# Minibinder design against a Pseudomonas exodeoxyribonuclease

The target is an exodeoxyribonuclease from Pseudomonas.

Target sequence: MLLPSGQNGDEDLNQKFKLMVDFARYLDKQRRKRREYIYCGSLYVAQQKLDIKNWRDSQQSPGFLAPERAWMDEIVGNMGYVDALREVNREGDQYSWWPDNEQAEMLNLGWRFDYQLLTPGLRRFVRSARLPRQPRFSQHAPLIVDYDWTLTI

Starting binder sequence: MEEERFRLRIVMVPLSPSSFQVIAILRGDEGELDGLEVELEREEDEDEENAVVFILIIRDERRGREVRVFVFSNNEFEEIKLKFRPASS

In silico complex, binder last:
Amino acid sequence: MLLPSGQNGDEDLNQKFKLMVDFARYLDKQRRKRREYIYCGSLYVAQQKLDIKNWRDSQQSPGFLAPERAWMDEIVGNMGYVDALREVNREGDQYSWWPDNEQAEMLNLGWRFDYQLLTPGLRRFVRSARLPRQPRFSQHAPLIVDYDWTLTI
Amino acid sequence: MEEERFRLRIVMVPLSPSSFQVIAILRGDEGELDGLEVELEREEDEDEENAVVFILIIRDERRGREVRVFVFSNNEFEEIKLKFRPASS
């Protein structure tokens, strides 16, 4: 599922909303399957105030709009998907994306836009998750999640 | 002193504004790694969309277990790399 940032004008944002609906529908269908899934992707949605440095000034910005946050709440809440990073880390300043300027980097004006979403059966297997900040050659930081999932019995 | 352990590490690495890399690192003893089947499937999103979803499937048929890693791309280019590592000594 491809999600645009929503930051490149009204058409970009409208396309984002359309694809968000499609992705939520896809995830709702997938959760009924009897398999364990890890969904990796850039969703360009910061779910909570904790996921964005300038939350107060961003409430009308694509990536932190009320409908976007509600969409993520549905996925992680009612649908039961697990946000792997938040399963093991509830601290602030965990960001995966920064606006393309040196000031945003220097002041850590980041957003958490990148996710590994898990089916519920994988919740207990999340061992660690981190978003290393340095060095960075794009607007996104890597998202590293370690799973202690045993393949043997 | 104990080090963190993992059986599977998933690294999402943005390489450019238009490309993603997903690195899956499997860690285990020789017998565990040799018993795994790994495949990569390409699945297109809905009939009318050009979005691409890659599915990395890690399967252990002897134990009846599998995990599927879905990689979503918002770009035309995507790389998926697999690395296998023995358990640390």

Every structure and outcome described here comes from computational prediction rather than measurement.

## Phe6→Leu, Met12→Ala and Phe70→Lys

In the starting binder's first strand, Phe6 touches target Asp146, and Met12 lies against target Cys40, Gly41, Gln116 and Leu143. Phe70, in the fifth strand, meets target Tyr26, Tyr37 and Tyr39.

The modelled interaction gets stronger, and this candidate becomes the template, the design on which further replacements are made. The pose shifts: Leu6 pairs its backbone with target Trp149, Ala12 keeps the backbone bond to target Leu143, and Lys70 hydrogen-bonds to target Tyr26. Binder Asp60 also gains a hydrogen bond to Trp149. Shedding bulk may let the strands settle better, but no single replacement can be credited.

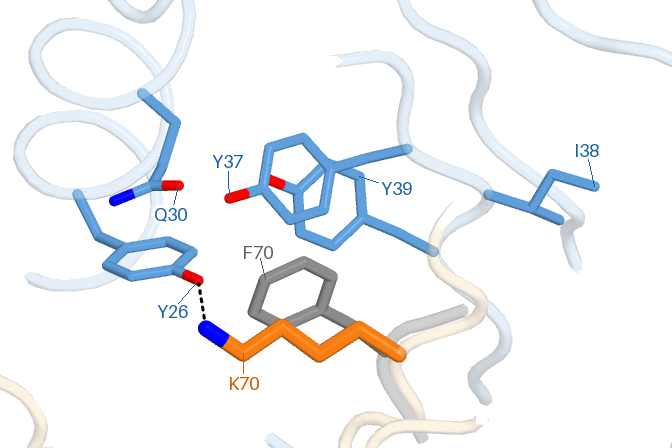
Phe70→Lys near target Tyr26, Tyr37 and Tyr39, with the old side chain gray, the new one orange and target residues blue. Dashes in these pictures mark polar contacts in a single prediction; the text goes by what most predictions agree on, which may be fewer bonds.

## Ile10→Phe

Binder Ile10, in the first strand, rests against target Gln116 and Tyr147 and pairs its backbone with Val145.

Predicted affinity is far lower, and no reliable pose emerges. The aromatic ring is probably too large for this site.

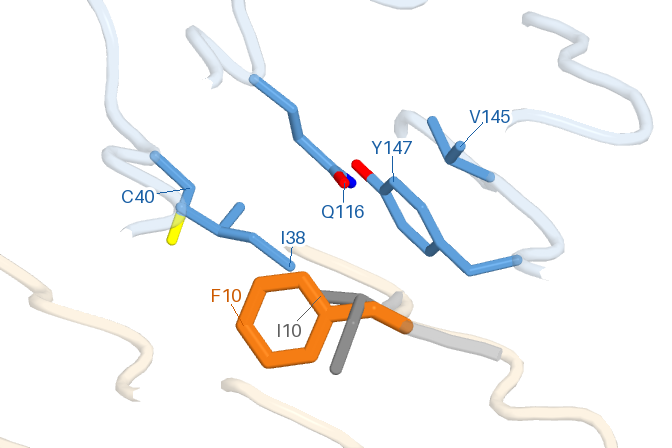
Ile10→Phe with target Ile38, Gln116, Val145 and Tyr147.

## Asn75→His

Asn75 sits in a binder loop and has no persistent contact with the target.

Predicted affinity is essentially unchanged, so the template stays. His75 only grazes target Leu2, suggesting that this position contributes little.

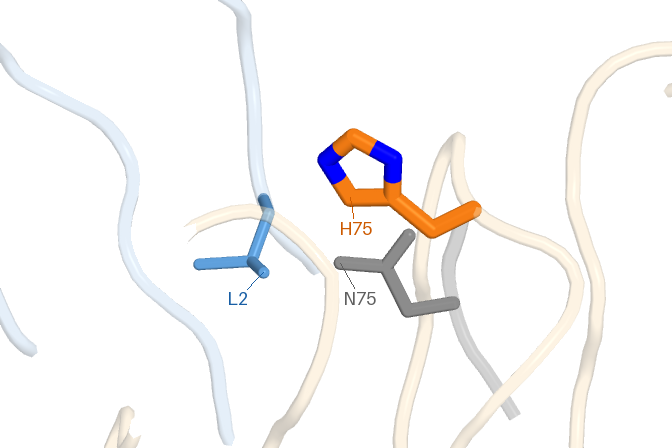
Asn75→His beside target Leu2.

## Lys70→Val

Binder Lys70 hydrogen-bonds to target Tyr26 and lies against Tyr37 and Tyr39.

The replacement is computed to be favorable and is carried forward. Val70 gives up that hydrogen bond but keeps both tyrosine contacts and the backbone pairing with target Ile38 and Cys40. Valine's preference for strands and its nonpolar surface plausibly outweigh the lost bond.

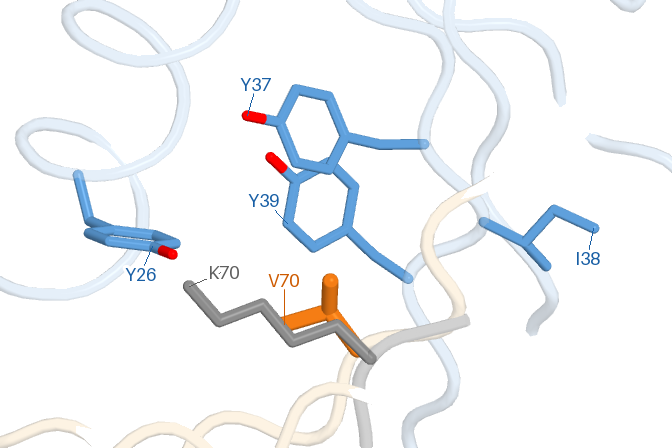
Lys70→Val with target Tyr26, Tyr37, Ile38 and Tyr39.

## Leu6→Ala, Leu8→Val and Glu76→Tyr

In the binder's first strand, Leu6 touches target Trp149, and Leu8 touches both Tyr147 and Trp149. Loop residue Glu76 has no stable target contact.

This candidate is inferior by the score. Ala6 meets target Asp146 instead of Trp149, Val8 keeps only its backbone bond to Tyr147, and Tyr76 finds no partner. Binder Asp60 also loses Trp149. The shorter side chains likely leave the aromatic patch poorly covered.

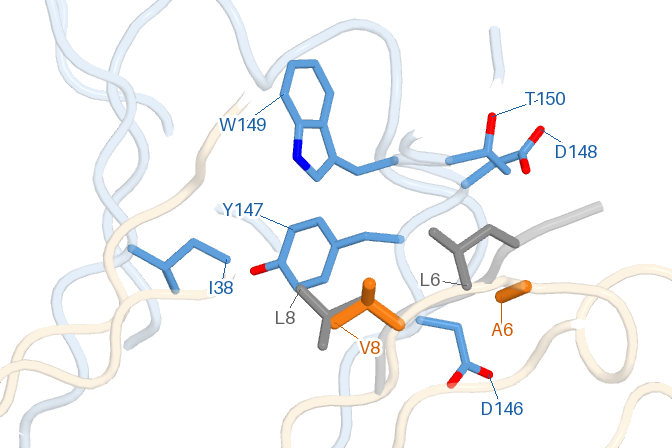
Leu6→Ala and Leu8→Val near target Asp146, Tyr147 and Trp149.

## Leu8→Trp and Leu15→Val

Binder Leu8 sits against target Tyr147 and Trp149, while Leu15, further along the strand, just brushes target Phe137 and Ser138.

The pair is computed to be strongly unfavorable. The model cannot place the binder with confidence, so crowding by tryptophan is only a guess, and Val15 may contribute.

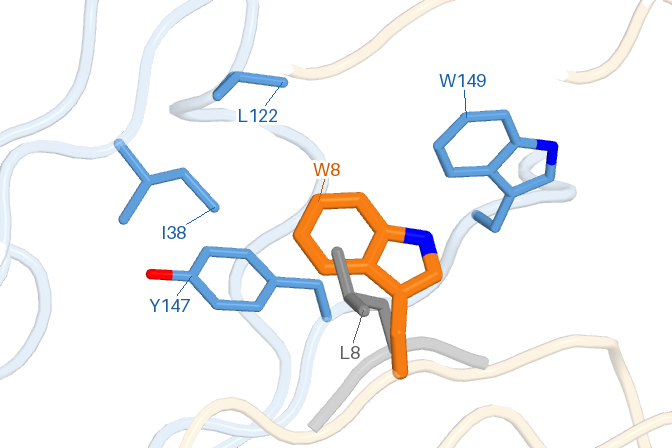
Leu8→Trp with target Ile38, Leu122, Tyr147 and Trp149.

## Leu6→Asp and Val67→Lys

Binder Leu6 contacts target Trp149. Val67, in the fifth strand, nestles among target Ile38, Leu122 and Trp149.

The modelled interaction gets much weaker. Asp6 only skims target Tyr147 and Asp148, Lys67 holds no lasting contact, and binder Asp60 lets go of Trp149. Putting charges in place of these nonpolar side chains probably disrupts the hydrophobic cluster.

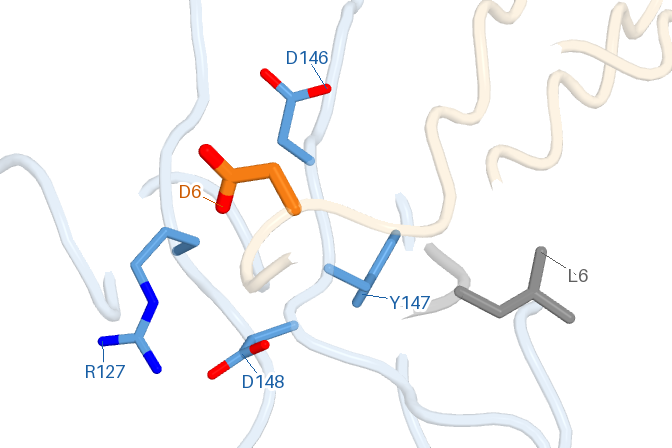
Leu6→Asp near target Asp146, Tyr147 and Asp148, with the old binder laid onto the new pose.

## Arg7→Tyr and Phe20→Val

Binder Arg7, in the first strand, makes slight contact with target Tyr147. Phe20, in the second, covers target Leu2, Cys40 and Gly41.

Predicted affinity is lower. Tyr7 reaches target Arg127 and Asp146, but Val20 falls short of the target, and binder Val22 loses Cys40. The packing lost around Cys40 seems to outweigh what tyrosine adds.

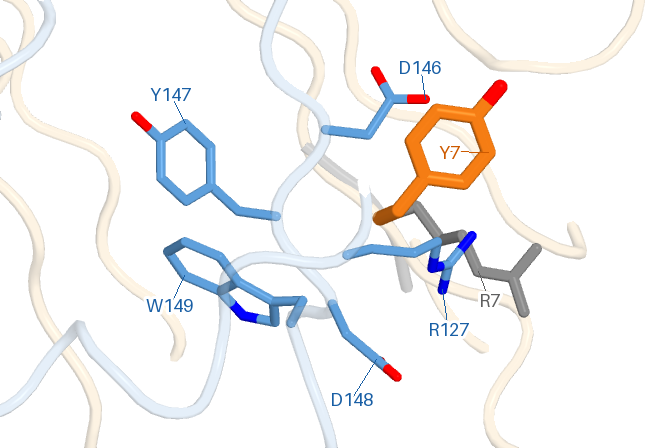
Arg7→Tyr with target Arg127, Asp146 and Tyr147.

## Asp45→Ser and Asp60→Ser

Binder loop residue Asp45 touches target Tyr26 and forms a salt bridge with Lys29. Asp60, in the fourth strand, hydrogen-bonds to target Trp149.

By the score, the candidate is far inferior. Ser45 loses both partners, and Ser60 only brushes target Leu151. Short, neutral serine apparently cannot stand in for these carboxylates, though their separate contributions are unknown.

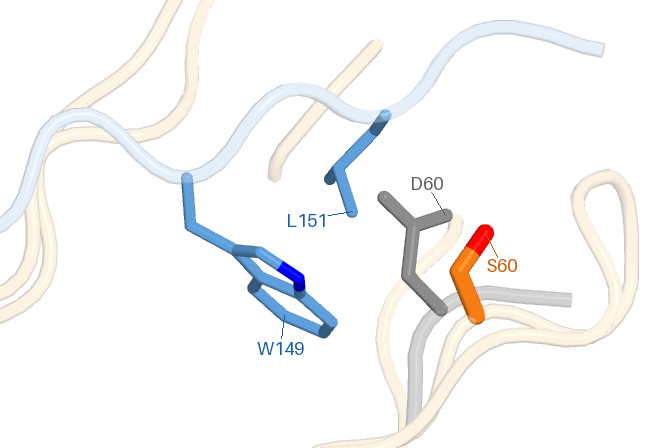
Asp60→Ser near target Trp149 and Leu151.

## Leu8→Trp and Pro17→Ala

Binder Leu8 contacts target Tyr147 and Trp149, and Pro17, in a loop, lightly touches target Leu2.

Predicted affinity is much lower. Trp8 keeps leucine's contacts and adds target Ile38, while Ala17 still grazes Leu2. Elsewhere, binder Ile58 loses target Trp149, Val22 loses target Cys40, and Asp47 loses its salt bridge to target Lys29. Both candidates with Trp8 fare poorly, suggesting that it displaces its neighbors, although neither tests it alone.

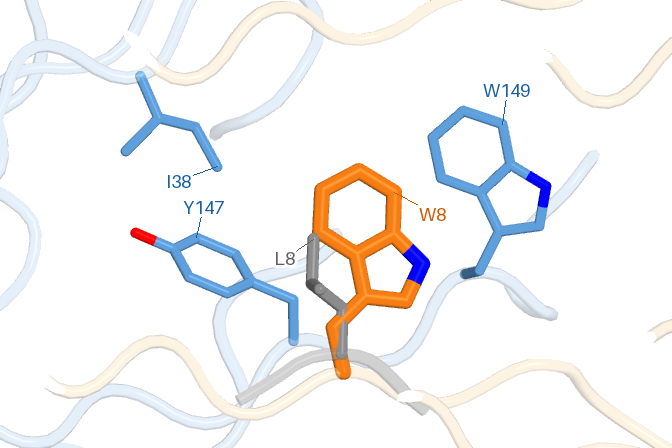
Leu8→Trp with target Ile38, Tyr147 and Trp149.

## Phe72→Val and Glu78→Thr

Binder Phe72, in the fifth strand, lies against target Met1, Phe23 and Tyr26. Glu78, in the sixth, makes no sustained target contact.

The candidate is superior by the score and becomes the template. Val72 keeps the same partners and adds a backbone bond to target Met1, while binder Glu76 now hydrogen-bonds to the backbone of target Leu2. The smaller side chain may let the target's N-terminus approach. Thr78 stays clear of the target, but an indirect effect remains possible.

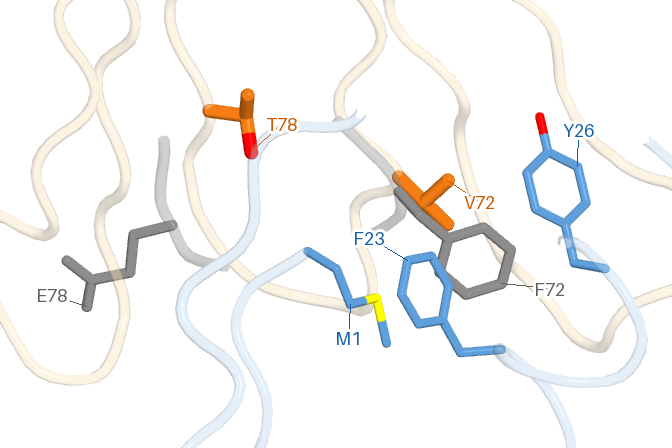
Phe72→Val and Glu78→Thr, shown with target Met1, Phe23 and Tyr26.

## Leu6→Ile, Leu15→Ala and Arg63→Glu

Binder Leu6 rests on target Trp149. Leu15 skims target Phe137 and Ser138, and loop residue Arg63 skims target Trp149 and Thr150.

The modelled interaction gets weaker. Ile6 keeps the backbone bond to Trp149 but loses the packing, Ala15 remains marginal, and Glu63 leaves the interface. Binder residues 12 to 14 also shed contacts. Isoleucine's branching may fit less well than leucine's, though the other replacements could be responsible.

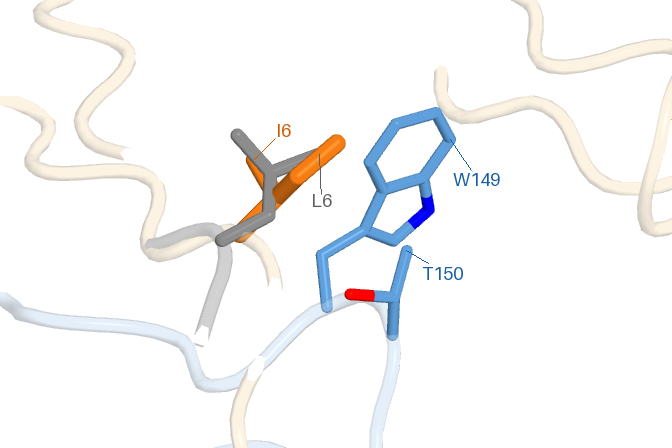
Leu6→Ile beside target Trp149 and Thr150.

## Val11→Glu, Glu48→Ile and Ser88→Glu

Binder Val11, in the first strand, touches target Ile144. Loop residue Glu48 sits near the like-charged target Asp22, and Ser88, near the binder's C-terminus, has no consistent partner.

Predicted affinity is higher, and all these replacements enter the template. Ile48 settles onto Asp22, Phe23 and Tyr26 of a target helix, and binder Asp47 gains target Arg25. Glu11 still touches Ile144, and Glu88 stays unengaged. Trading repulsion for nonpolar packing at position 48 is the likeliest explanation, but it is not isolated.

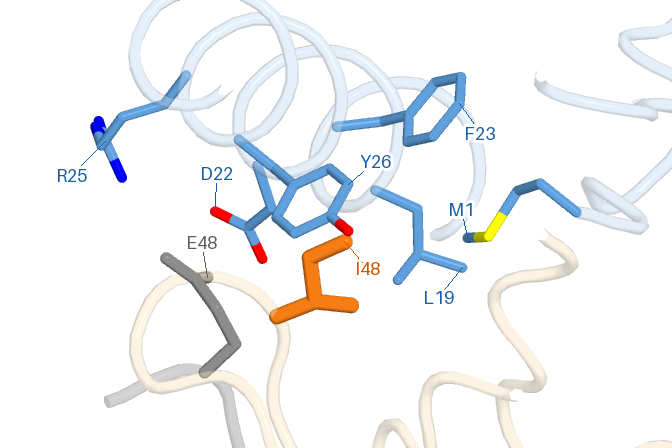
Glu48→Ile with target Asp22, Phe23, Arg25 and Tyr26.

## Arg9→Tyr and Arg68→Lys

Binder Arg9, in the first strand, touches target Ile144 and forms a salt bridge with Asp146, despite the nearby target Arg130. Arg68, in the fifth strand, lies along target Arg35 and Tyr37.

Together the replacements are computed to be highly unfavorable. Tyr9 touches Asp146 but loses the salt bridge and Ile144. Lys68 keeps its backbone pairing and Tyr37, yet stays close to Arg35's positive charge without packing against it. The salt bridge from binder Asp45 to target Lys29 also disappears. Lost charge pairing probably explains part of the drop.

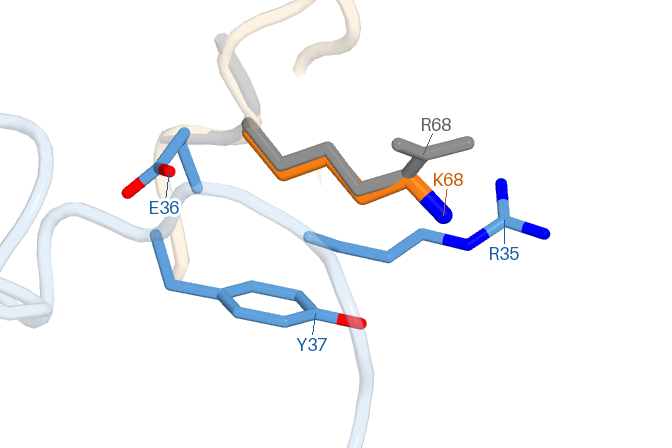
Arg68→Lys with target Arg35, Glu36 and Tyr37.

## Asp47→Glu

Binder loop residue Asp47 touches target Arg25 and forms a salt bridge with Lys29.

The modelled interaction is about as strong as before, and the template keeps Asp47. Glu47 contacts target Arg25 and Tyr26 without the salt bridge, so the gain and loss may cancel.

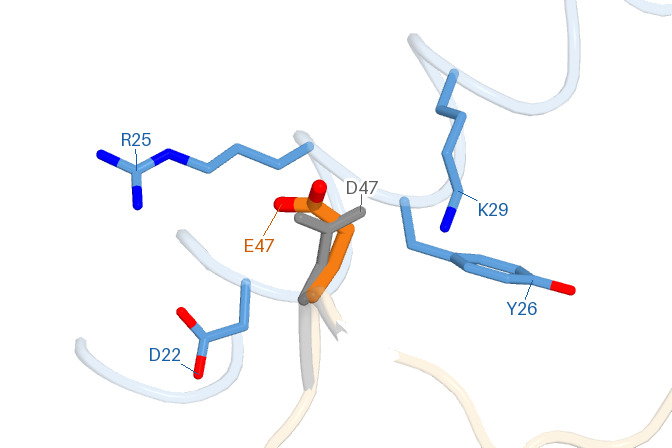
Asp47→Glu with target Arg25, Tyr26 and Lys29.

## The final design and what the target favors

The best design overall carries Phe6→Leu, Val11→Glu, Met12→Ala, Glu48→Ile, Phe70→Val, Phe72→Val, Glu78→Thr and Ser88→Glu. Its interface is confidently modelled, and its predicted affinity is far higher than that of the starting binder.

Final binder sequence: MEEERLRLRIEAVPLSPSSFQVIAILRGDEGELDGLEVELEREEDEDIENAVVFILIIRDERRGREVRVVVVSNNEFTEIKLKFRPAES

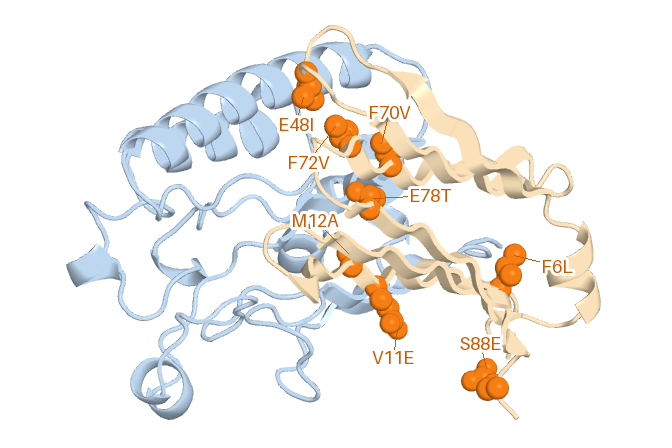
The final complex, with the target pale blue, the binder pale orange and side chains that differ from the start as orange spheres.

The predictions favor a binder that pairs strands with the target along two edges: binder residues 6 to 12 with target Leu143 to Trp149, and binder residues 68 and 70 with target Glu36 to Cys40. Around target Ile38, Tyr147 and Trp149, they favor medium-sized aliphatic side chains, namely Leu6, Leu8, Ile10 and Val67. Compact Ala12, Val70 and Val72 suit their strand positions, while position 20 appears to need phenylalanine's reach and position 48 a nonpolar group against the target helix.

The preferred designs also keep binder Arg9 opposite target Asp146, Asp45 opposite target Lys29, Asp60 beside target Trp149, and Arg68 along target Tyr37. The predictions argue against large aromatics at binder positions 8 and 10, charged or shortened side chains in the hydrophobic cluster, and an acid facing target Asp22. Most of these preferences are inferred from combined replacements, with the clearest individual evidence supporting isoleucine over phenylalanine at position 10 and valine over lysine at position 70.